Nanobody design against a bacterial RNA ligase domain-containing protein

The target, an RNA ligase domain-containing protein: MTYHKIQTMFKRDKEDAMIIGDWTDPVFKYLQNNLWKCTEKINGTNIRIEITPTPPSIPDLPCKVKFDGRTDNANLPARLVNWMISHFLYPQMLIDLAEKFPDGVTLYGEGCGAGISKGGGNYGPDQTFILFDVRVGDWWLQREAVNNVAETLGLRHVQVVGDFTLHEAIELVKKGFQSEFGDFFAEGLVAEPVVPMFNRKGERIITKIKTRDFKNVVTSK

The starting nanobody, numbered sequentially along its chain: QVQLQESGGGLVQPGGSLRLSCAASGRTSGIIEDSWFRQAPGKEREFVAVARFNDDRTFYADSVQGRFTVSRDDAKNTVYLQMNSLKPEDTAVYYCAIILQVSKHYFEMYWGQGTQVTVSS

Predicted starting complex, target first:
């Protein structure tokens, strides 16, 4: 149910400098030459929308919807919650979701916009939700399926920037790149292997890197 | 728990009027939205109207706009659907539904049992 915390690619020293070449997880080092599907990292707050549908033919059973942050019972901005109520708690939306996902679905996205984080106004003056992952039971949908869910539900979704090796992704973020969401440089990238891979605990292999990580760097020996 | 009971359905001639009621009982504090749906035999359930309590907005399906009106009696925990200028294509079972805010970020949707509306000459 909770979204796994995404580790950054490199460790930091005691001066909070990113240590280029000191991989946070050995799996990133092992897979650095594989292709990773990279999406734009949104600067905002992690949001979960948990939907446990009740079929309309069973009138006394509730259709359950919960909005949460990265952790259970996180405090969410009031304007963002109001936006989510207006857009997700629309009755036809809930009926459509119940038909598509009869056993339930969790939508993961970034709450963003003015007032959510520093620079959040770059994504727009209103607070909104941008989808980046979908979970059905124990299954994470792949990127194209996530994008299809977003399009079907009229939701904005993260854009694929490209398929890169980790070195290529690092260089792109270091130089900076135009956001798909406006006239500003993107926060960074989130990367997952093009071929889905899991660690021994069954957790997805996924990492991130931000433009501001390069403000203070050292190189591993 | 919230329980919903629709009433007011029946047989009516084209051009006639009916008023449906949806009475809520049980834990009714925290209702943020009341809505009406309908389902004709062999068809999917479709949206008819919604009243939102947090901003006093109402929305109607295009097929009923101008003919149907949602209203609320807070003292009775009852929502009404006034249906005017009824047409044979309005024939359906009408269901009310609510969205209940159970806690800060947790919401439940409840359905009523339905009431039959038949529009025929």
């Amino acid at each position: 149910m909770t979204y796994h915390k995404i580790q950054t690619m490199f460790k930091r020293d005691k001066e909070d400098a990113m240590i280029i070449g000191d991989w946070t997880d050995p799996v990133f080092k092992y897979l650095q030459n594989n292709l990773w599907k990279c999406t734009e990292k949104i600067n905002g707050t992690n949001i979960r929308i948990e939907i446990t549908p009740t079929p309309p033919s069973i009138p006394d059973l509730p259709c359950k919807v919960k909005f949460d942050g990265r952790t259970d019972n996180a405090n969410l901005p009031a304007r963002l919650v109001n936006w989510m109520i207006s857009h997700f708690l629309y009755p036809q939306m809930l009926i459509d979701l119940a038909e598509k996902f009869p056993d339930g679905v969790t939508l993961y996205g970034e709450g963003c916009g003015a007032g959510i984080s520093k620079g959040g106004g770059n994504y727009g003056p209103d607070q909104t939700f941008i989808l980046f992952d979908v979970r059905v039971g124990d299954w994470w949908l792949q990127r194209e399926a996530v994008n299809n869910v977003a399009e079907t539900l009229g939701l904005r979704h993260v854009q694929v920037v490209g398929d890169f090796t980790l070195h290529e992704a690092i260089e792109l973020v270091k130089k900076g790149f135009q956001s798909e969401f406006g006239d500003f440089f993107a926060e960074g990238l989130v990367a997952e292997p093009v071929v889905p891979m899991f660690n021994r605990k069954g957790e997805r292999i996924i990492t991130k890197i931000k433009t501001r990580d390069f403000k203070n760097v050292v190189t591993s020996k | 728990q919230v329980q919903l009971q629709e009433s007011g359905g029946g047989l009516v001639q084209p051009g006639g009027s009916l008023r449906l009621s949806c009475a809520a009982s049980g834990r009714t504090s925290g209702i943020i939205e009341d809505s009406w749906f309908r389902q004709a035999p062999g068809k999917e359930r479709e949206f008819v109207a919604v009243a939102r309590f947090n901003d006093d907005r109402t929305f109607y399906a295009d097929s009923v706009q101008g003919r149907f009106t949602v209203s609320r009696d807070d003292a009775k925990n009852t929502v009404y659907l006034q249906m005017n200028s009824l047409k044979p294509e309005d024939t359906a079972v009408y269901y009310c539904a609510i969205i209940l805010q159970v806690s800060k970020h947790y919401f439940e949707m409840y359905w009523g049992q339905g009431t039959q509306v038949t529009v025929s000459s």

All structures and binding changes here are computed predictions, not laboratory measurements.

1. Q: In the binder's CDR3, Phe107 shares a backbone hydrogen bond with target Val65 and rests against Phe67, Ile85 and Leu89, while Tyr110 touches target Pro62. Would F107Q with Y110F be worth keeping?

A: No, predicted binding declines sharply. No reliable binding geometry emerges, plausibly because polar glutamine cannot replace a ring among hydrophobic side chains, though Y110F may contribute.

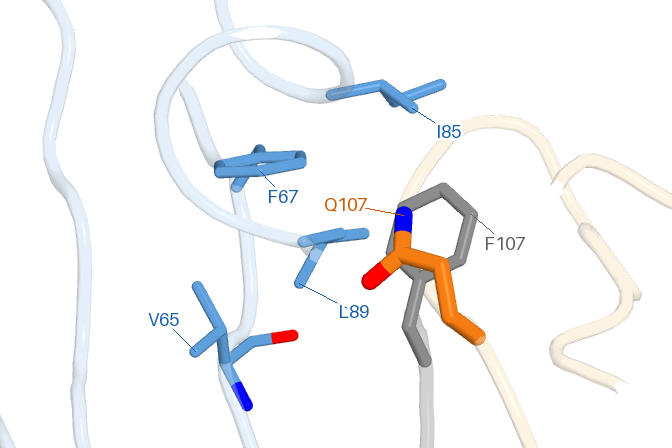
F107Q beside target Val65, Phe67, Ile85 and Leu89, with the old side chain gray, the new one orange and target residues blue. Only one of the repeated predictions is pictured each time, with dashes for its possible hydrogen bonds; the text counts only contacts that most of the models share.

2. Q: Binder Ser35 touches target Pro91, Tyr106 lies along target Lys64, Val65 and Lys66, and Glu108 meets target Pro62. Judge the S35N, Y106V, E108K variant: does binding drop?

A: Yes, it is predicted to drop steeply. The binder's placement becomes uncertain. Valine may cover the target lysines poorly, and an added positive charge may repel them.

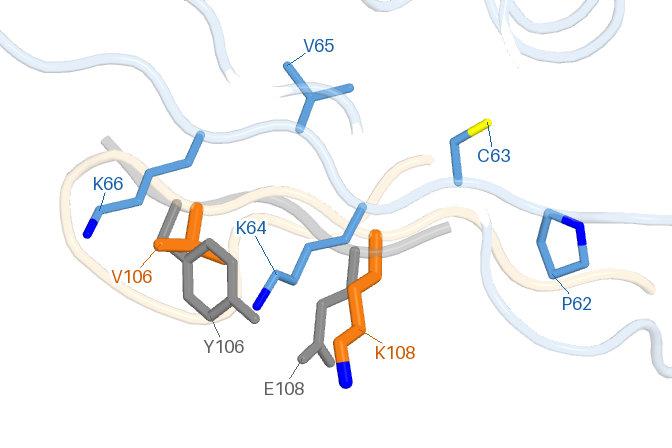
Y106V and E108K along target Pro62 to Lys66.

3. Q: Binder Tyr106 lies by target Lys64 to Lys66, and Phe107 by the target's Phe67 patch. Binder Met109 touches target Cys63, Pro91 and Leu94. Are Y106E, F107W and M109W together favourable or unfavourable?

A: Neither; the prediction looks neutral, so the start remains the running best. Both tryptophans keep their predecessors' contacts, suggesting room for large rings. Binder Glu106 touches only target Lys66, and binder Arg52 loses its hydrogen bond to target Ser86.

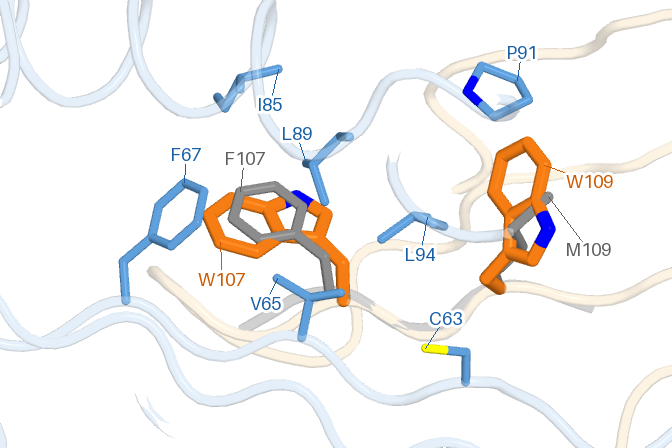
F107W and M109W among target Cys63, Phe67, Ile85, Leu89, Pro91 and Leu94.

4. Q: Binder Ile99 and Phe107 both touch target Leu89, and Met109 sits against target Pro91 and Leu94. True or false: the I99F, F107W, M109Y variant binds less tightly than the running best.

A: True, it is predicted to bind far less tightly. No dependable complex forms. Since variant 3 tolerates F107W, crowding from I99F or a poorly accommodated hydroxyl from M109Y seems the likelier cause.

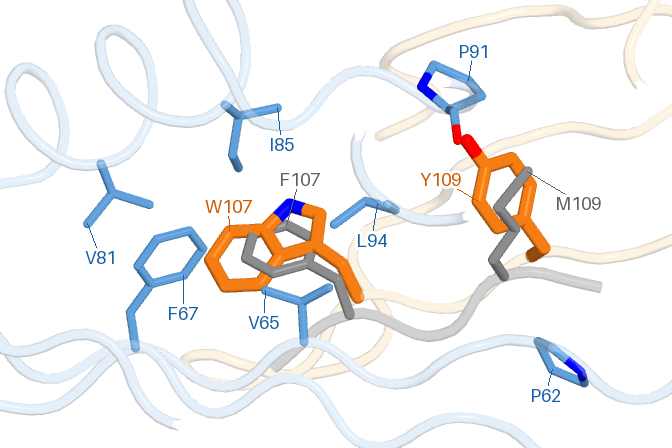
F107W and M109Y near target Val65, Phe67, Ile85, Pro91 and Leu94.

5. Q: Binder Tyr106 covers target Lys64 and Lys66, and Phe107 meets target Phe67, Ile85 and Leu89. What do Y106R and F107A do to target engagement?

A: Much weaker engagement is expected. The binder finds no convincing position. Alanine probably leaves the hydrophobic patch unfilled, while arginine brings like charge toward the lysines.

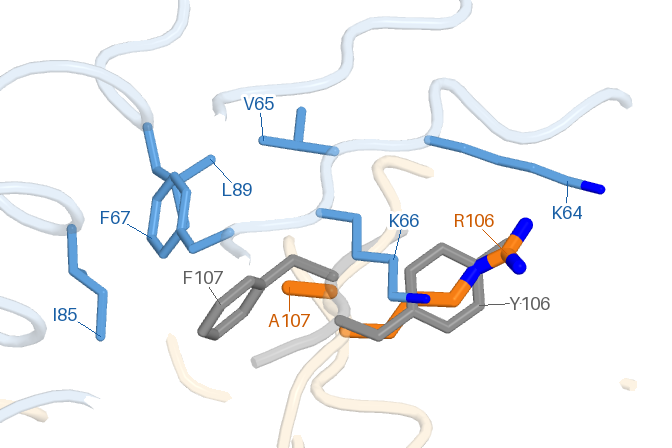
F107A and Y106R laid onto the earlier pose, near target Lys64, Lys66, Phe67, Ile85 and Leu89.

6. Q: Binder His105 pairs its backbone with target Phe67 and touches target Leu76 and Val81, while Phe107 occupies the neighbouring hydrophobic patch. Would H105Y with F107Y be worth keeping?

A: Yes, predicted binding improves, and this becomes the running best. Both tyrosines retain the old contacts, and Tyr105 adds a hydrogen bond to the backbone of target Leu76, which may explain the gain. Binder Glu44 also no longer sits near the like-charged target Glu99.

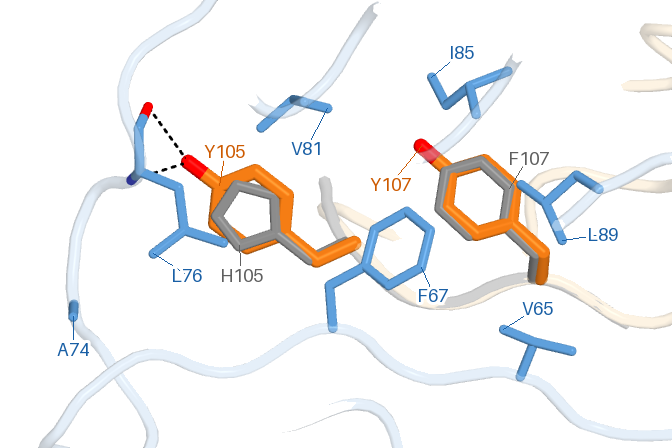
H105Y and F107Y against target Phe67, Leu76, Val81, Ile85 and Leu89.

7. Q: Binder Tyr105 hydrogen-bonds to target Leu76, and Tyr106 rests on target Lys64 and Lys66. Judge the Y105H, Y106F variant: does binding drop?

A: Yes, computed binding drops. Phe106 keeps both lysine contacts and adds target Val65, but His105 lacks the Leu76 bond, the likelier reason. Binder Glu44 also approaches target Glu99 again.

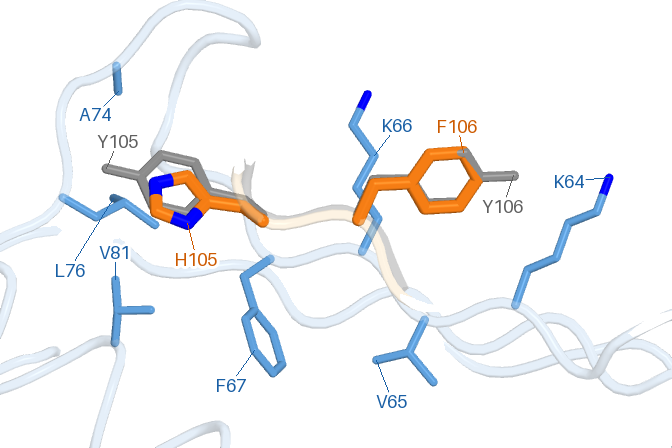
Y105H and Y106F beside target Lys64, Lys66, Phe67 and Leu76.

8. Q: Binder Ser35 grazes target Pro91, Tyr107 sits among target Phe67, Ile85 and Leu89, and Tyr110 touches target Pro62. Are S35D, Y107H and Y110N together favourable or unfavourable?

A: Strongly unfavourable, as modelled. The new contacts cannot be trusted, but exchanging two tyrosines for smaller, more polar residues probably costs hydrophobic packing.

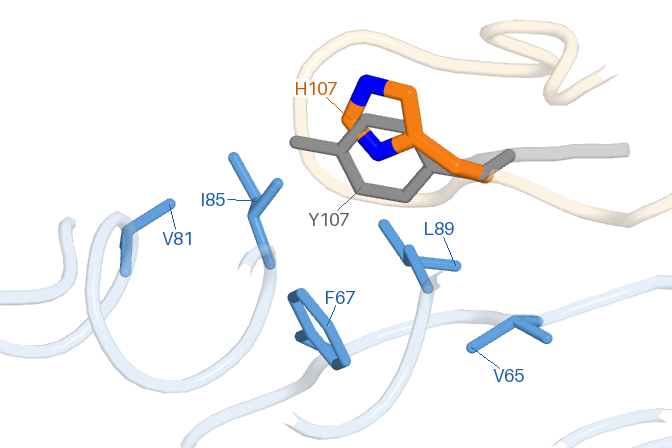
Y107H laid onto the earlier pose, near target Phe67, Ile85 and Leu89.

9. Q: Binder Ile99 and Tyr107 both lean on target Leu89. True or false: the I99L, Y107R variant binds less tightly than the running best.

A: True, predicted binding is far weaker. No clear bound arrangement appears. Leucine is a conservative replacement, so suspicion falls on arginine's charge in a nonpolar site.

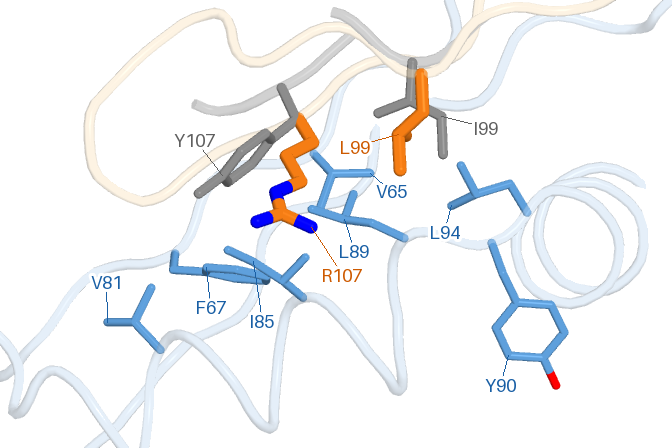
Y107R and I99L laid onto the earlier pose, near target Phe67, Ile85, Leu89 and Tyr90.

10. Q: Binder Tyr107 and Met109 pair their backbones with target Val65 and Cys63, and their side chains reach the target's Phe67 and Pro91 patches. What do Y107Q and M109V do to engagement?

A: Far weaker engagement is predicted. The complex is poorly defined. Glutamine may be too polar, as in variant 1, and valine too short to span methionine's contacts.

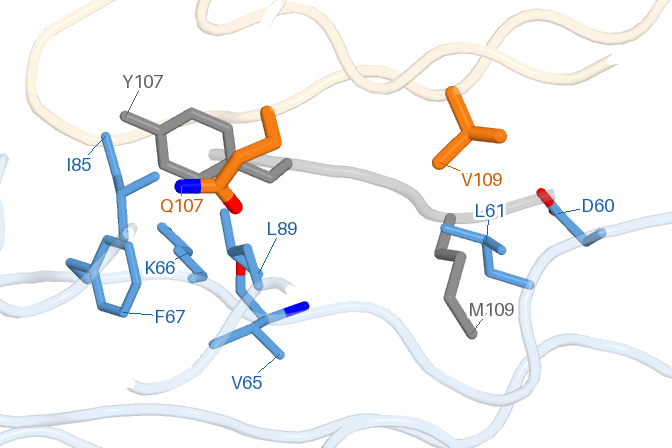
Y107Q and M109V with target Leu61, Val65, Phe67, Ile85 and Leu89.

11. Q: Binder Tyr107 contacts target Phe67, Ile85 and Leu89, and Tyr110 contacts target Pro62. Would Y107K with Y110L be worth keeping?

A: No, modelled binding declines greatly. No credible interface remains. Lysine's charge is presumably costly to bury, although losing the Tyr110 ring may also matter.

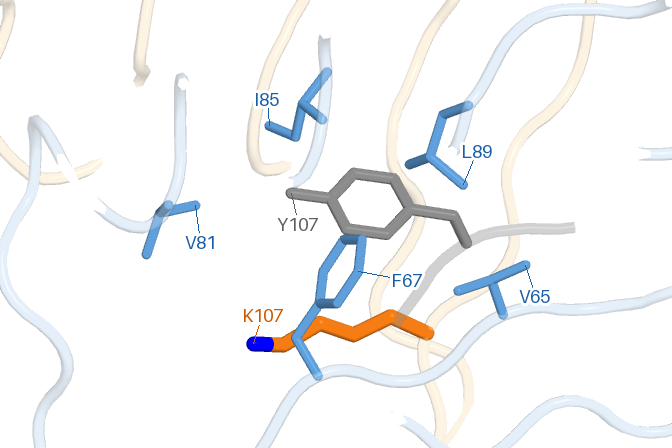
Y107K beside target Phe67, Val81, Ile85 and Leu89.

12. Q: Binder Tyr105 and Tyr107 both touch target Phe67, with Tyr105 also bonded to target Leu76. Judge the Y105W, Y107R variant: does binding drop?

A: Yes, the predicted drop is large. The binder cannot be placed with assurance. Y107R, shared with variant 9, is a likely cause, and tryptophan also lacks the hydroxyl of Tyr105.

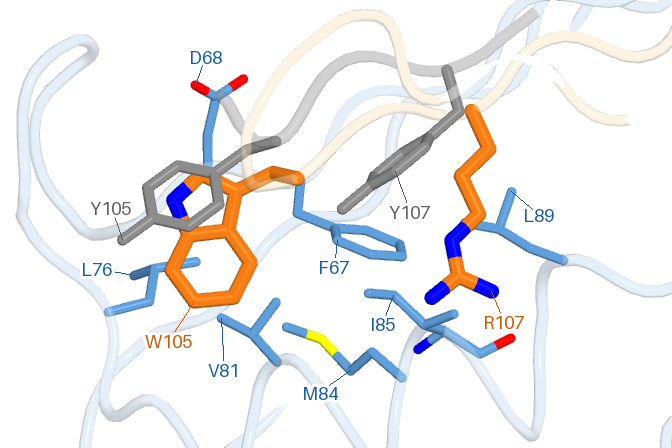
Y105W and Y107R laid onto the earlier pose, near target Phe67, Leu76, Val81 and Ile85.

13. Q: Binder Tyr105 nestles against target Phe67, Leu76 and Val81, and Tyr110 against target Pro62. Is Y105Q with Y110R favourable or unfavourable?

A: Unfavourable, by prediction. Gln105 keeps the backbone pairing, touches target Lys66 and hydrogen-bonds to target Asp68. Arg110 touches target Leu61 and forms a salt bridge with target Asp60. These gains apparently fail to repay the loss of Tyr105's hydrophobic contacts and Leu76 bond.

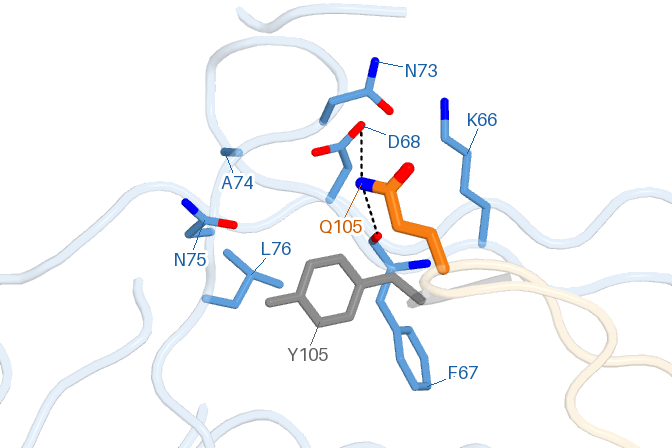
Y105Q near target Lys66, Phe67, Asp68 and Leu76.

14. Q: Binder Lys104 hydrogen-bonds to target Asn75, and Met109 touches target Pro91 and Leu94. True or false: the K104R, M109L variant binds less tightly than the running best.

A: False; it is predicted to bind more tightly, and both mutations carry forward. The contacts stay the same and so do not explain the gain. Leucine, being less flexible than methionine, may cost less to hold in place.

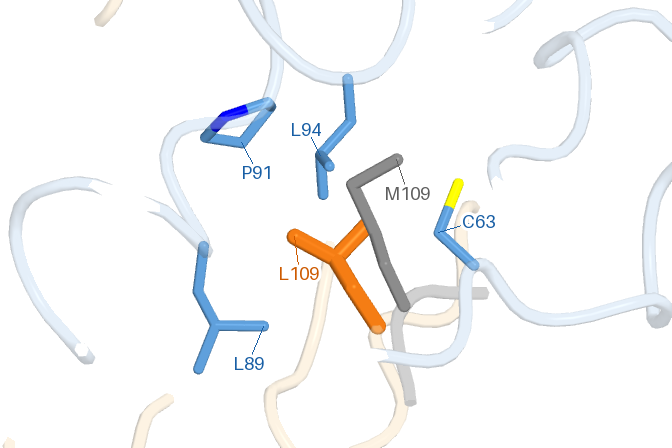
M109L among target Cys63, Leu89, Pro91 and Leu94.

15. Q: Binder Tyr105 bonds to the backbone of target Leu76, and Glu108 touches target Pro62. What do Y105F and E108Y do to engagement?

A: Engagement is expected to weaken greatly. The geometry becomes unreliable. Phenylalanine lacks the bonding hydroxyl, but so does His105, which supports a defined complex, so the bulky Tyr108 may share the blame.

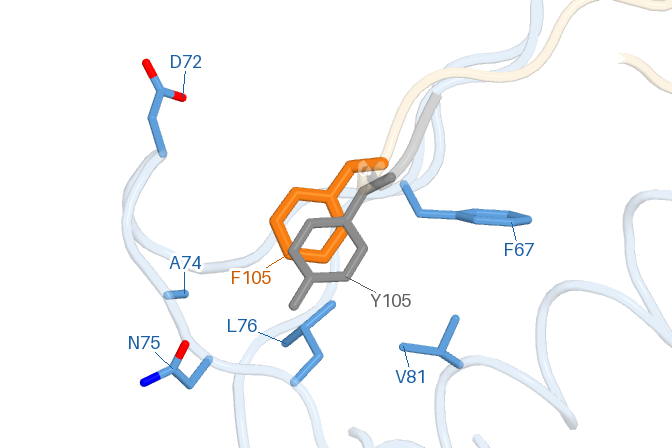
Y105F beside target Phe67, Asn75, Leu76 and Val81.

16. Q: Binder Asp34 has no consistent target partner, while Tyr106 lies over target Lys64 and Lys66. Would D34S with Y106P be worth keeping?

A: No, computed binding falls steeply. The binder has no settled position. Proline probably distorts the strand between binder residues 105 and 107, both of which pair with the target backbone.

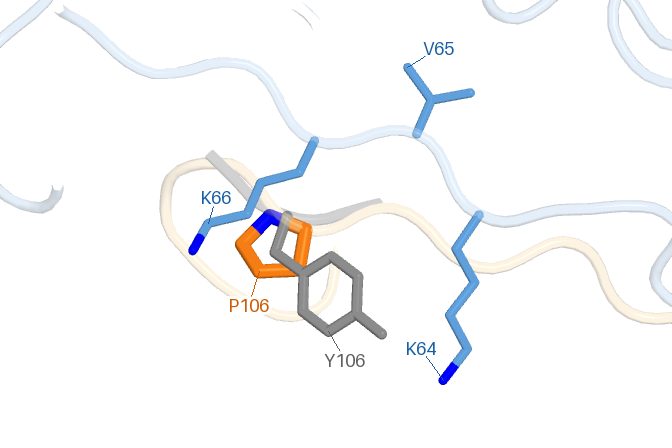
Y106P opposite target Lys64, Val65 and Lys66.

17. Q: Binder Ile32 and Glu33 in CDR1 and Asn54 in CDR2 make no lasting target contact. Judge the I32R, E33V, N54F variant: does binding drop?

A: No, predicted binding climbs, giving a new running best. Val33 meets target Pro91 and Phe54 meets target Ile85, while Arg32 has no regular partner. The binder shifts, gaining contacts such as its Ile31 with target Ile85 and losing others, including its Leu109 with target Leu94. Wider hydrophobic coverage is the likely benefit.

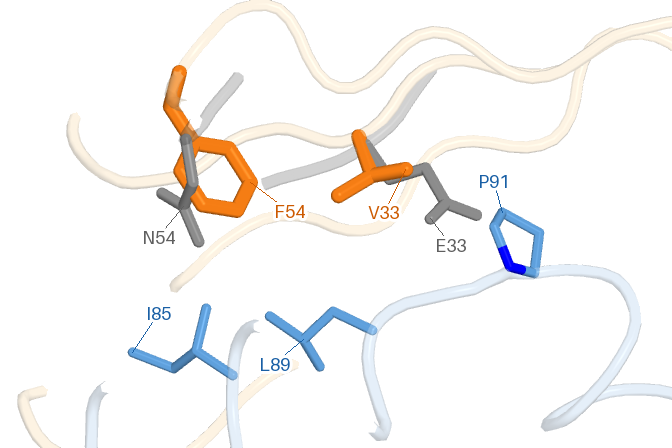
E33V and N54F near target Ile85, Leu89 and Pro91, with the old binder laid onto the new pose.

The overall best is variant 17, which carries I32R, E33V, N54F, K104R, H105Y, F107Y and M109L. Its interface is confidently modelled, and its predicted binding is far better than that of the start.

Its sequence: QVQLQESGGGLVQPGGSLRLSCAASGRTSGIRVDSWFRQAPGKEREFVAVARFFDDRTFYADSVQGRFTVSRDDAKNTVYLQMNSLKPEDTAVYYCAIILQVSRYYYELYWGQGTQVTVSS

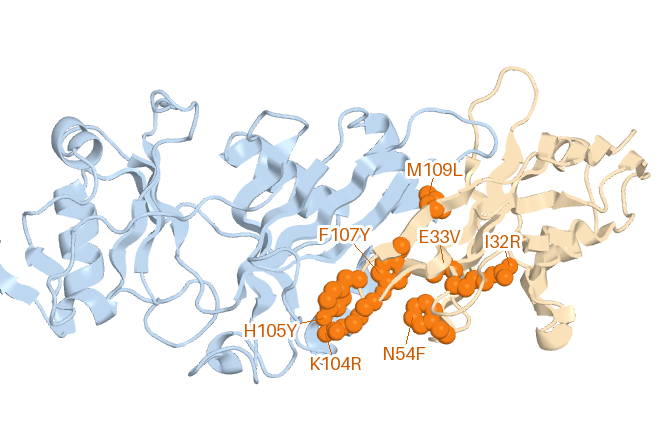
The whole final complex, with the target pale blue, the binder pale orange and side chains that differ from the start as orange spheres.

The predictions favour a CDR3 strand whose residues 105, 107 and 109 pair with the backbone of target Phe67, Val65 and Cys63. Tyrosine suits binder position 105, combining hydrophobic packing with a bond to target Leu76. Position 107 favours a large, mostly nonpolar ring against target Phe67, Ile85 and Leu89. Position 109 suits a hydrophobic residue such as leucine beside target Pro91, and 104 a hydrogen-bond donor such as arginine for target Asn75. Nonpolar residues at binder 33 and 54 appear to extend the interface over target Pro91 and Ile85.

Because every variant combines mutations, individual effects remain inferences. With that caution, the predictions argue against small, strongly polar or charged residues at binder 107, proline within the paired strand, and trading the packing of Tyr105 for polar contacts.